# Mutating a nanobody against a bacterial thioesterase-like protein

The surface this nanobody covered was built from a helix, a nearby loop and stretches of strand. Small and hydrophobic residues lay along the helix, while the loop mixed charged side chains with greasy ones. The surface belonged to the target, a bacterial fluoroacetyl-CoA-specific thioesterase-like domain-containing protein.

Target sequence: MSTTNRIAPGLEGRLERVVDDRLITMHVGGRGVFATPAMIGLMEGASHKSVEDLLPEGHTTVGYEVHVRHLAPAAPGSTIVVTSRLTDVKGNKLYFDVACHQGELLLGSGTHKRAIVPADF

Starting nanobody: QVQLVESGGGLVQPGGSLRLSCAASRSIADFLVVGWYRQAPGKERESVASHIRGSTASYADSVKGRFTISRDNAKNTVYLQMNSLKPEDTAVYYCTTLGARSGSDSWGQGTQVTVSS

A model of the two together, with the target as the first chain:
Amino acid sequence: MSTTNRIAPGLEGRLERVVDDRLITMHVGGRGVFATPAMIGLMEGASHKSVEDLLPEGHTTVGYEVHVRHLAPAAPGSTIVVTSRLTDVKGNKLYFDVACHQGELLLGSGTHKRAIVPADF
Amino acid sequence: QVQLVESGGGLVQPGGSLRLSCAASRSIADFLVVGWYRQAPGKERESVASHIRGSTASYADSVKGRFTISRDNAKNTVYLQMNSLKPEDTAVYYCTTLGARSGSDSWGQGTQVTVSS
Repeated sequence: MSTTNRIAPGLEGRLERVVDDRLITMHVGGRGVFATPAMIGLMEGASHKSVEDLLPEGHTTVGYEVHVRHLAPAAPGSTIVVTSRLTDVKGNKLYFDVACHQGELLLGSGTHKRAIVPADF
Repeated sequence: QVQLVESGGGLVQPGGSLRLSCAASRSIADFLVVGWYRQAPGKERESVASHIRGSTASYADSVKGRFTISRDNAKNTVYLQMNSLKPEDTAVYYCTTLGARSGSDSWGQGTQVTVSS
């Protein structure tokens, strides 16, 4: 009980990356662009990281919902910032707002849900 | 602190094949990206192949149709199948991963591939 008291709305996660060849899709031709599945994976990672050190011993989180729009492209070499904010906690369920920016430009945003489960599950 | 160990490099004749393996010290299922880079003498390191989880693989133009990246999550191993090898493929090949949670890169120490008659 006491360790889970520190998991409350307002917790934030952040990851900053340069978009390199590993994060690009070439579907659009040219130099390629920052891939939607890469953005989503980083949003999940930021959300996971934001709470992992506050979890009860022997526990982790697993993602079970992603509801995100990819709103603008980012070119290779761009610096992007992925953020998460814990907005609600209901039992073992964690609700996040997630976003990705290049400077002031919003590249994508949405919501993400994770559940606290035993690490060996 | 993921350890990556490449193997499967060596000397091969032009037109031959090699399969590189990259063994990871932790589960590769948690990696957002797995990939292979190479560096030939006197050249900059370049991407050869990469795979974003849940997507299709990407390849450098110089290796498309000849090289295939794959993952085996059960064996914690990333592979690079290299067919129709050319002298221009001679390089040290590096395995790389990007962790979804950390956003951090991991790199192996490399394995030498030499294509010559």

All structures and outcomes here were computed, with each design judged at its predicted interface, and none was measured. Numbering runs sequentially along each chain, without an antibody numbering scheme.

In the starting model, the nanobody's Val33 (CDR1), Tyr37 (framework), Ser50 (CDR2), Thr96 and Asp105 (both CDR3) gathered around the target's Arg22. Its Leu32 and Ile52 lay against the helix, and CDR3 reached across to the target's Arg17 and His48. Each candidate was made from the best design so far, the incumbent, and compared with it.

## Leu98→Phe

Against the starting design, Leu98→Phe was predicted to leave binding about the same. This CDR3 leucine had rested on the target's Arg17 and Leu23. The ring kept Arg17 and exchanged Leu23 for Leu42, while the binder's Ala100 and Arg101 picked up packing against the target's Leu42 and Glu52, respectively. The gains and the loss may have cancelled, and the incumbent stayed.

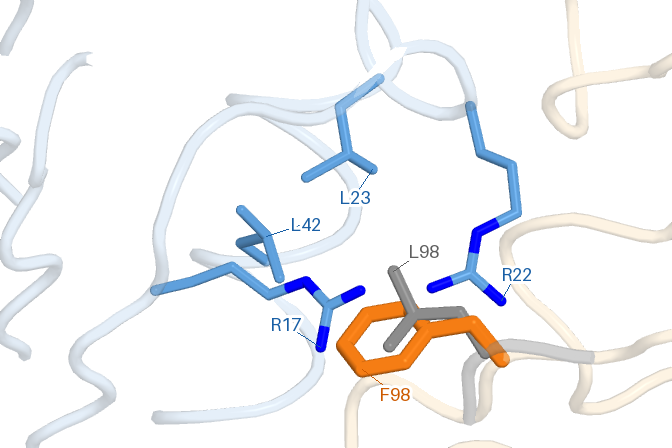
Leu98→Phe beside Arg17, Arg22, Leu23 and Leu42, with the old side chain in gray, the new one in orange and target residues in blue. Throughout, dashed lines are the polar contacts of just the one model drawn; a bond that most other predictions lack is treated as absent in the text.

## Leu32→Val

With Leu32→Val present, the modelled hold on the target loosened. The CDR1 leucine had covered Gly41 and Leu42 on the target's helix, whereas the shorter valine met Ala38 and Gly41. A new salt bridge between the binder's Arg53 and the target's Glu44 apparently could not make up for losing the leucine-to-leucine contact.

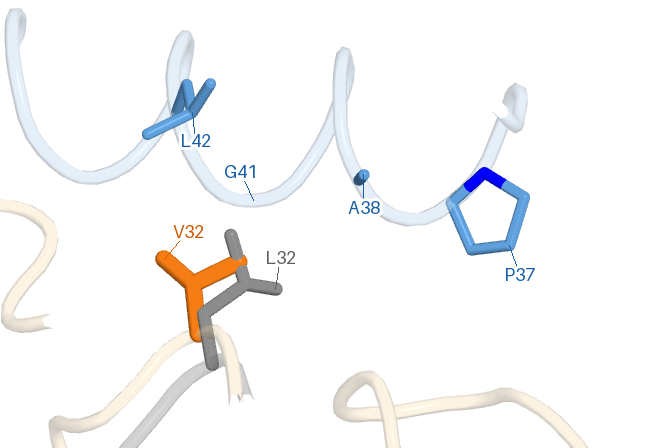
Leu32→Val with the target's Pro37, Ala38, Gly41 and Leu42.

## Ile52→Val

With Ile52→Val, predicted binding came out far weaker than for the incumbent. In CDR2, isoleucine had nestled against the target's Leu23, Pro37 and Ala38, a hydrophobic patch spanning loop and helix. Valine is only one carbon smaller, yet the candidate could not be placed reliably on the target. That suggested a need for a close fit.

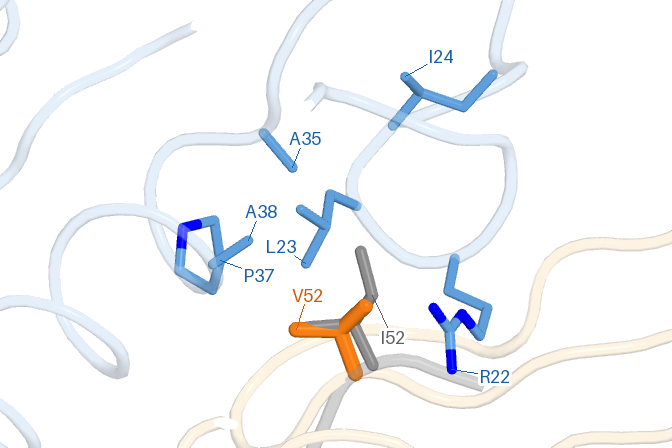
Ile52→Val with the target's Leu23, Pro37, Ala38 and their neighbours.

## Thr96→Tyr/Arg101→Gln

Versus the incumbent, Thr96→Tyr/Arg101→Gln was predicted to bind far worse. Thr96 had hydrogen-bonded to the target's Arg22, while the binder's Arg101 had lain over Gly45 and His48 and formed a salt bridge with Glu52. No trustworthy binding arrangement emerged. Crowding near Arg22 or the lost charge could have been responsible, but the two mutations could not be separated.

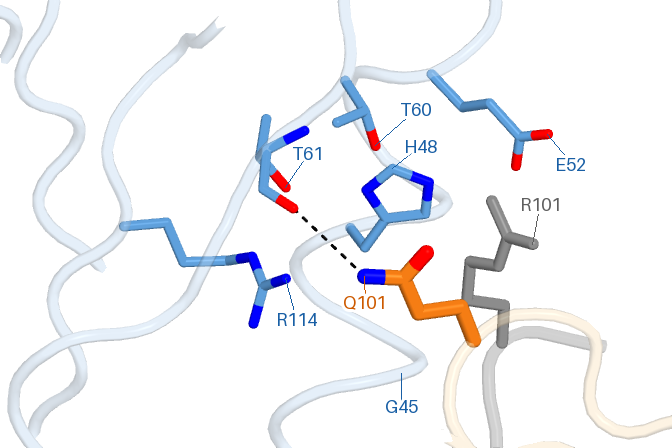
Arg101→Gln with the target's Gly45, His48, Glu52, Thr60, Thr61 and Arg114.

## Leu32→Phe

Taken on its own, Leu32→Phe appeared to disfavor binding in the model. The ring retained leucine's contacts with the target's Gly41 and Leu42 and added Leu23 and Ala38, but the binder's Arg101 lost its salt bridge to Glu52. The extra bulk may have shifted how the nanobody sat. Leucine, having outperformed both a smaller and a larger residue, remained.

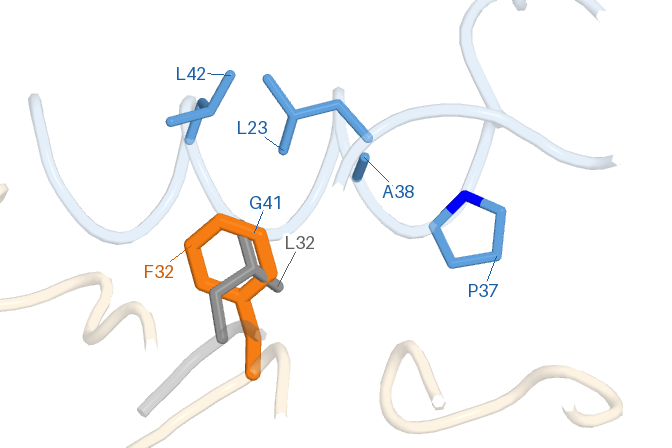
Leu32→Phe with the target's Leu23, Pro37, Ala38, Gly41 and Leu42.

## Ser102→Gly/Gly103→Arg

Ser102→Gly/Gly103→Arg was predicted to leave the nanobody a much poorer binder than the incumbent. In CDR3, Ser102 had only grazed the target's Leu15, and the backbone of Gly103 had hydrogen-bonded to Arg17. The candidate's position on the target was uncertain. A positive charge beside Arg17 may have been unwelcome, though the new glycine could also have made the loop floppier.

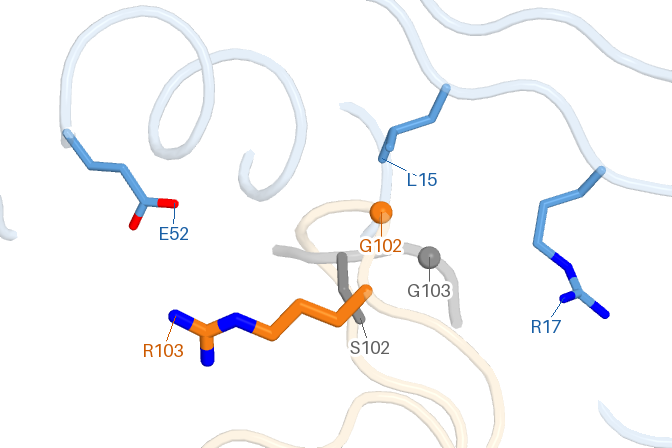
Ser102→Gly/Gly103→Arg laid onto the earlier design's pose, with the target's Leu15, Arg17 and Glu52.

## Arg101→Phe/Ser102→Asp

Once Arg101→Phe/Ser102→Asp was in place, the predicted grip tightened. Phenylalanine kept the contact with the target's His48 but gave up Gly45 and the Glu52 salt bridge. Aspartate brushed the target's Lys49, where serine had brushed Leu15. A negative charge near lysine could have helped, as could a ring against histidine, so neither mutation earned the credit alone. Both were carried forward in the new incumbent.

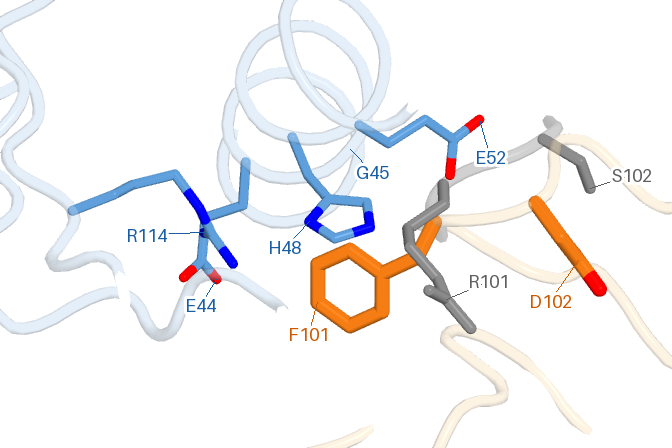
Arg101→Phe/Ser102→Asp with the target's Glu44, Gly45, His48, Glu52 and Arg114.

## Leu98→Phe alongside Phe101 and Asp102

With Leu98→Phe on this background, computed binding came out weaker than for the incumbent. Leucine had again touched the target's Arg17 and Leu23, but the ring now met only Arg17, without the Leu42 contact it had found before. That missing compensation may explain why a previously neutral mutation had become costly.

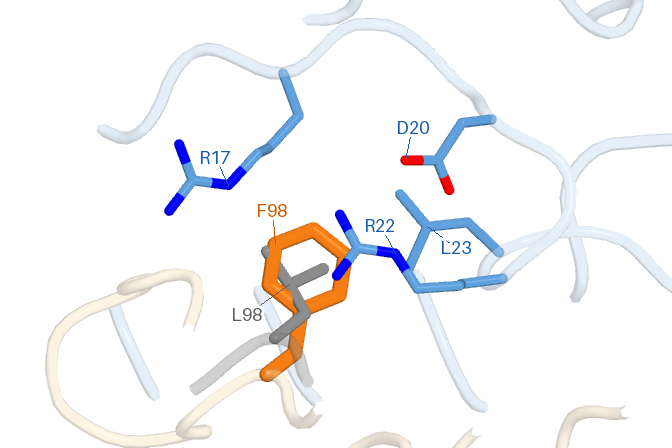
Leu98→Phe with the target's Arg17, Asp20, Arg22 and Leu23.

## Val33→Ile/Phe101→Gly

Compared with the incumbent, Val33→Ile/Phe101→Gly bound worse in the prediction. Isoleucine preserved valine's contact with the target's Arg22 and extended to Leu23. Glycine gave up the packing against His48 and merely skimmed Leu15, Gly45, Ala46 and Lys49. Uncovering His48 was a plausible cause, although a cost from isoleucine could not be excluded.

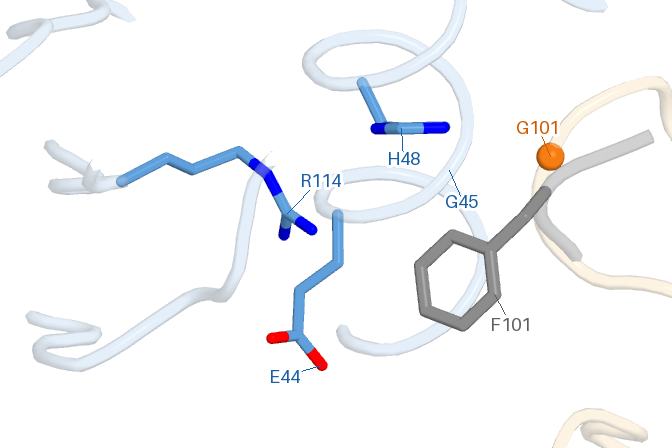
Phe101→Gly with the target's Glu44, Gly45, His48 and Arg114.

## Asp102→Ser/Asp105→Glu

Taken together, Asp102→Ser/Asp105→Glu appeared to work against predicted binding. Serine traded a faint contact with the target's Lys49 for one with Arg17. Glutamate kept aspartate's salt bridge to Arg22 and also leaned against that residue. The contacts offered no clear explanation, though losing the charge near Lys49 or accommodating a longer acid might have mattered.

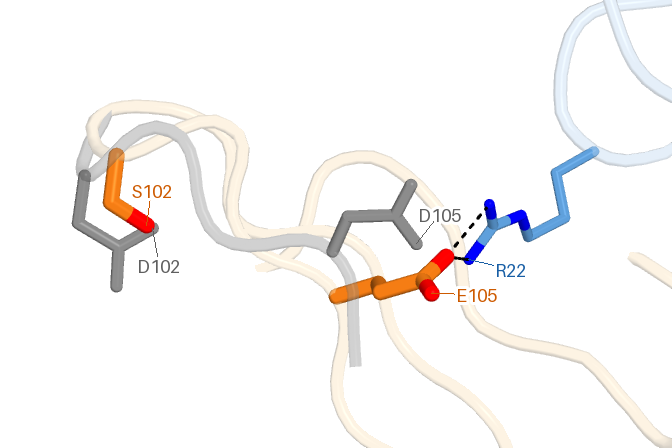
Asp102→Ser/Asp105→Glu with the target's Arg22.

## Ile52→Tyr

Against the incumbent, Ile52→Tyr was predicted to make a far poorer binder. Isoleucine's packing against the target's Leu23, Pro37 and Ala38 gave way to a model with no dependable placement. Tyrosine's large, polar-tipped ring probably did not fit. Together with the valine result, this pointed to a site with little tolerance in either direction.

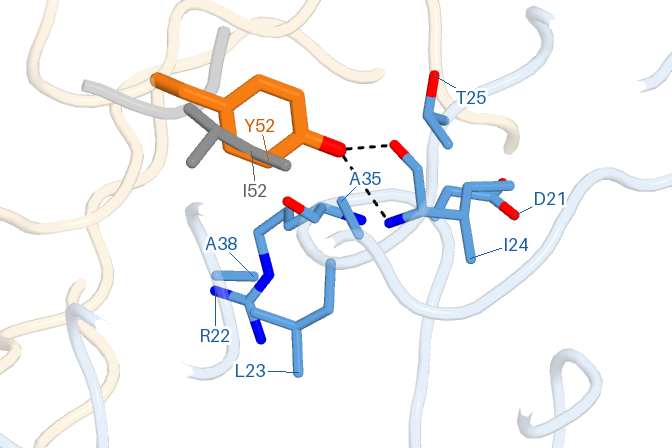
Ile52→Tyr with the target's Arg22, Leu23, Ala35, Ala38 and nearby loop residues.

## Thr96→Gln

When Thr96→Gln was present, the computed hold slackened. Threonine had both hydrogen-bonded to and pressed against the target's Arg22, which glutamine hardly reached. The binder's Ser55 gained contact with Pro37, but its Leu32, Tyr37 and Leu98 lost the target's Ala38, Arg22 and Leu23, respectively. Glutamine can form hydrogen bonds too, so threonine's short reach seemed to be what suited this spot.

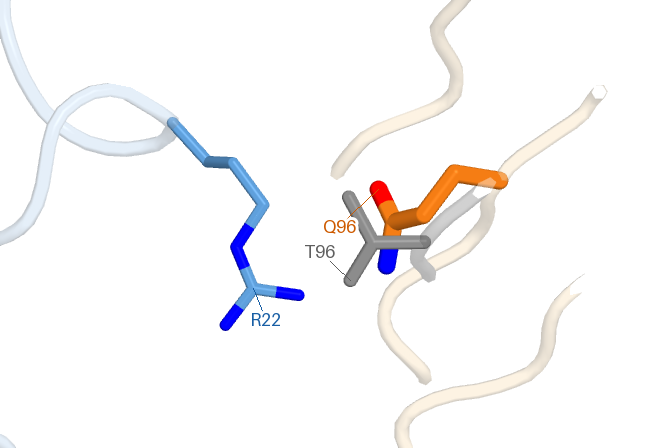
Thr96→Gln with the target's Arg22.

## Gly103→Leu

With Gly103→Leu, predicted binding came out stronger than for the incumbent. Glycine had offered a backbone hydrogen bond to the target's Arg17; leucine instead settled against Leu15 and Gly45. Around the target's Arg22, the binder's Ser50 gained packing and Thr97 a backbone hydrogen bond, while its Leu32 and Leu98 slipped off Ala38 and Leu23.

Covering nonpolar surface between strand and helix likely outweighed the losses. The position evidently had room for a side chain, so bulk alone was unlikely to explain the earlier arginine-containing candidate. Leu103 joined the incumbent.

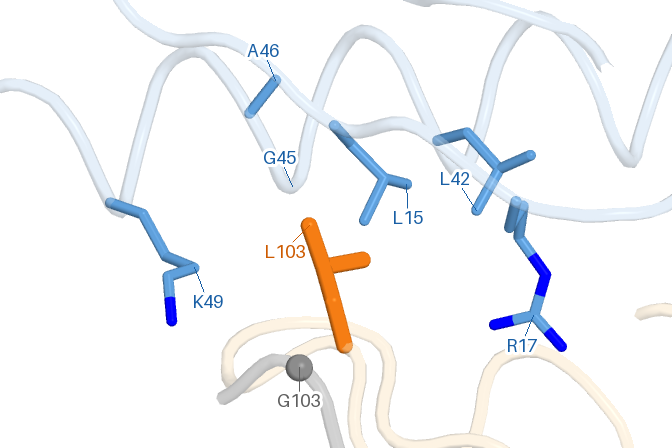
Gly103→Leu with the target's Leu15, Arg17, Leu42, Gly45, Ala46 and Lys49.

## Ser55→Ile

Versus the incumbent, Ser55→Ile was expected to bind less well. Both side chains at this CDR2 position touched the target's Pro37, so the added hydrophobic bulk found no new partner. Contact with the target's Arg22 passed from the binder's Ser50 to Ile52, hinting at an unhelpful shift of CDR2. Serine stayed.

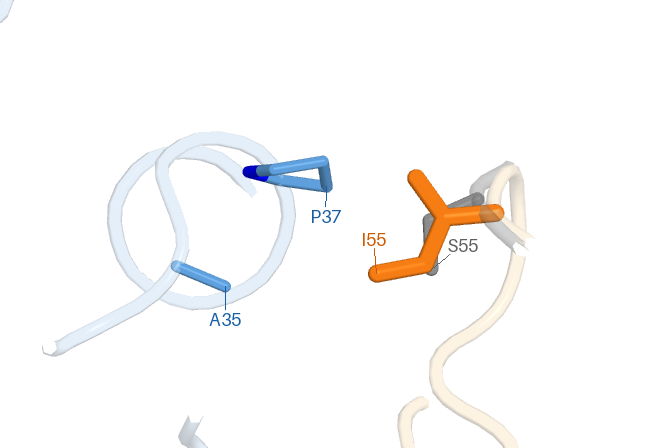
Ser55→Ile with the target's Ala35 and Pro37.

## Ser50→Glu

By itself, Ser50→Glu appeared to disfavor binding strongly in the model. Serine had sat against the target's Arg22, which might seem an inviting partner for an acid, but the candidate had no convincing binding position. Glutamate may have been too long for this crowded spot, or been repelled by the target's neighbouring Asp21.

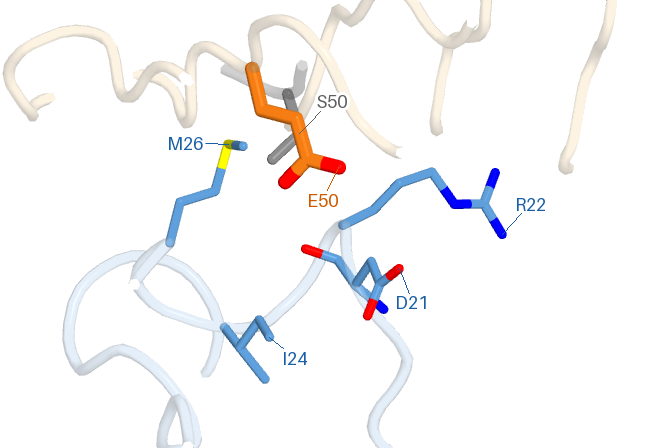
Ser50→Glu with the target's Asp21, Arg22, Ile24 and Met26.

## Ser58→Phe/Leu98→Phe

Relative to the incumbent, Ser58→Phe/Leu98→Phe was predicted to leave a much weaker binder. Ser58, in CDR2, had lightly touched the target's Ile24 and Thr25, and Leu98 had rested on Arg17. With both rings added, the complex could not be modelled with confidence. Phe98 had done less harm before, casting suspicion on Phe58, but neither was tested alone on this background.

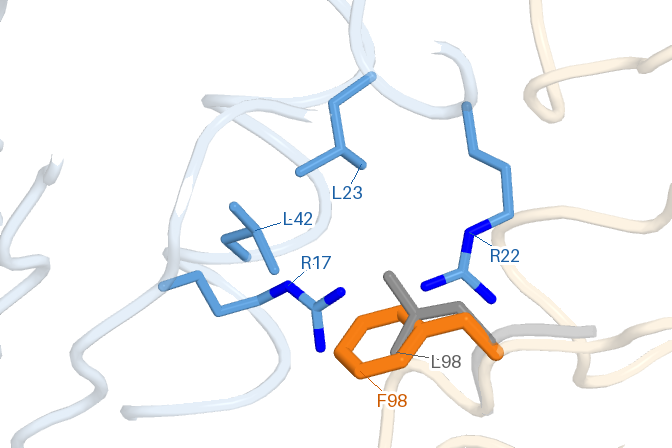
Leu98→Phe with the target's Arg17, Arg22, Leu23 and Leu42.

## Phe101→Arg

With Phe101→Arg in place, the modelled hold on the target tightened. Arginine lay against the target's His48, as phenylalanine had, and added a hydrogen bond to Thr60. Its long stem and polar tip seemed to supply both kinds of contact. This return to the starting residue was carried forward. It also hinted that Asp102 had driven the earlier paired gain, although Leu103 had since changed the setting.

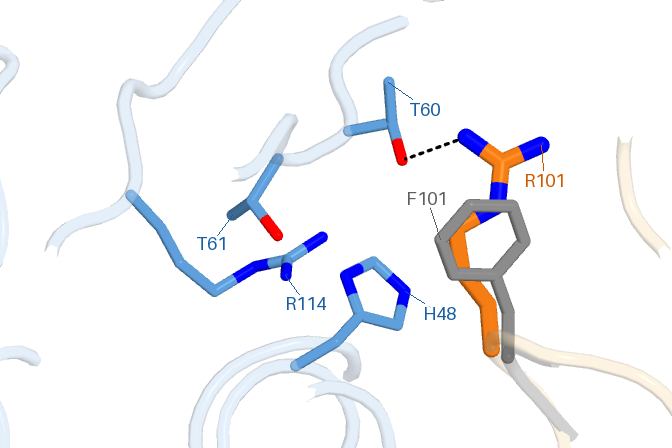
Phe101→Arg with the target's His48, Thr60, Thr61 and Arg114.

## Val33→Phe

With Val33→Phe, computed binding came out far weaker than for the incumbent. The ring still touched the target's Arg22, but the binder's Thr96 lost its packing there and Thr97 its backbone hydrogen bond. The binder's Tyr37 gained packing and a hydrogen bond with the target's Asp21, while Ser47 lost contact with it. The larger side chain apparently disturbed the cluster around Arg22, and valine was retained.

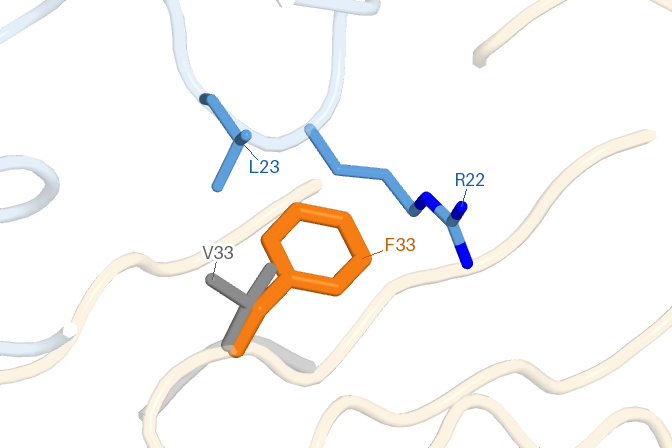
Val33→Phe with the target's Arg22 and Leu23.

## What this target wants from a binder

The best design differed from the start only by Ser102→Asp/Gly103→Leu. It was predicted to bind far better, with a confidently modelled interface.

Final nanobody: QVQLVESGGGLVQPGGSLRLSCAASRSIADFLVVGWYRQAPGKERESVASHIRGSTASYADSVKGRFTISRDNAKNTVYLQMNSLKPEDTAVYYCTTLGARDLSDSWGQGTQVTVSS

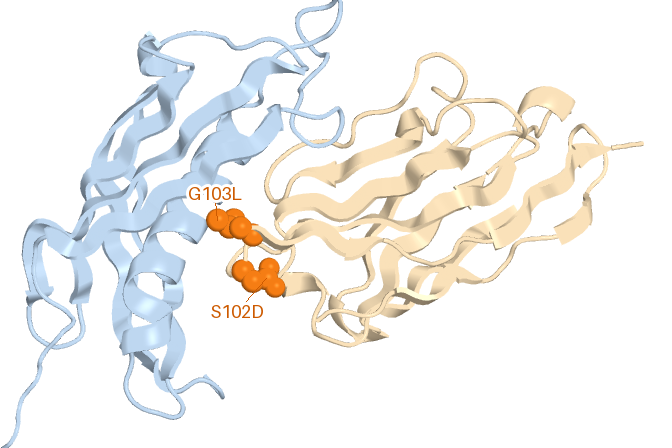
The final complex, with the target in pale blue, the binder in pale orange and side chains that differ from the start as orange spheres.

The predictions favored a close-fitting cradle for the target's Arg22. The binder's Val33, Tyr37, Ser50 and Thr96 packed around it, Thr96 and the Thr97 backbone supplied hydrogen bonds, and Asp105 formed salt bridges to both Arg22 and Arg17. Compact side chains were preferred at binder positions 33, 50 and 96.

On the nonpolar surfaces, the models favored medium-sized aliphatic residues: Ile52 against the target's Leu23, Pro37 and Ala38, Leu32 against Gly41 and Leu42, and Leu103 against Leu15, Leu42, Gly45 and Lys49. The binder's Leu98 lay along Arg17. Toward the edge, its Arg101 covered His48 and hydrogen-bonded to Thr60, while Asp102 placed an acid near Lys49 and made a backbone hydrogen bond to it.

The predictions argued against aromatic rings at binder positions 32, 33, 52 and 98, against trimming Leu32 or Ile52, and against enlarging Ser50, Ser55 or Thr96. They favored keeping that core intact and adding hydrophobic contact where a glycine had left room.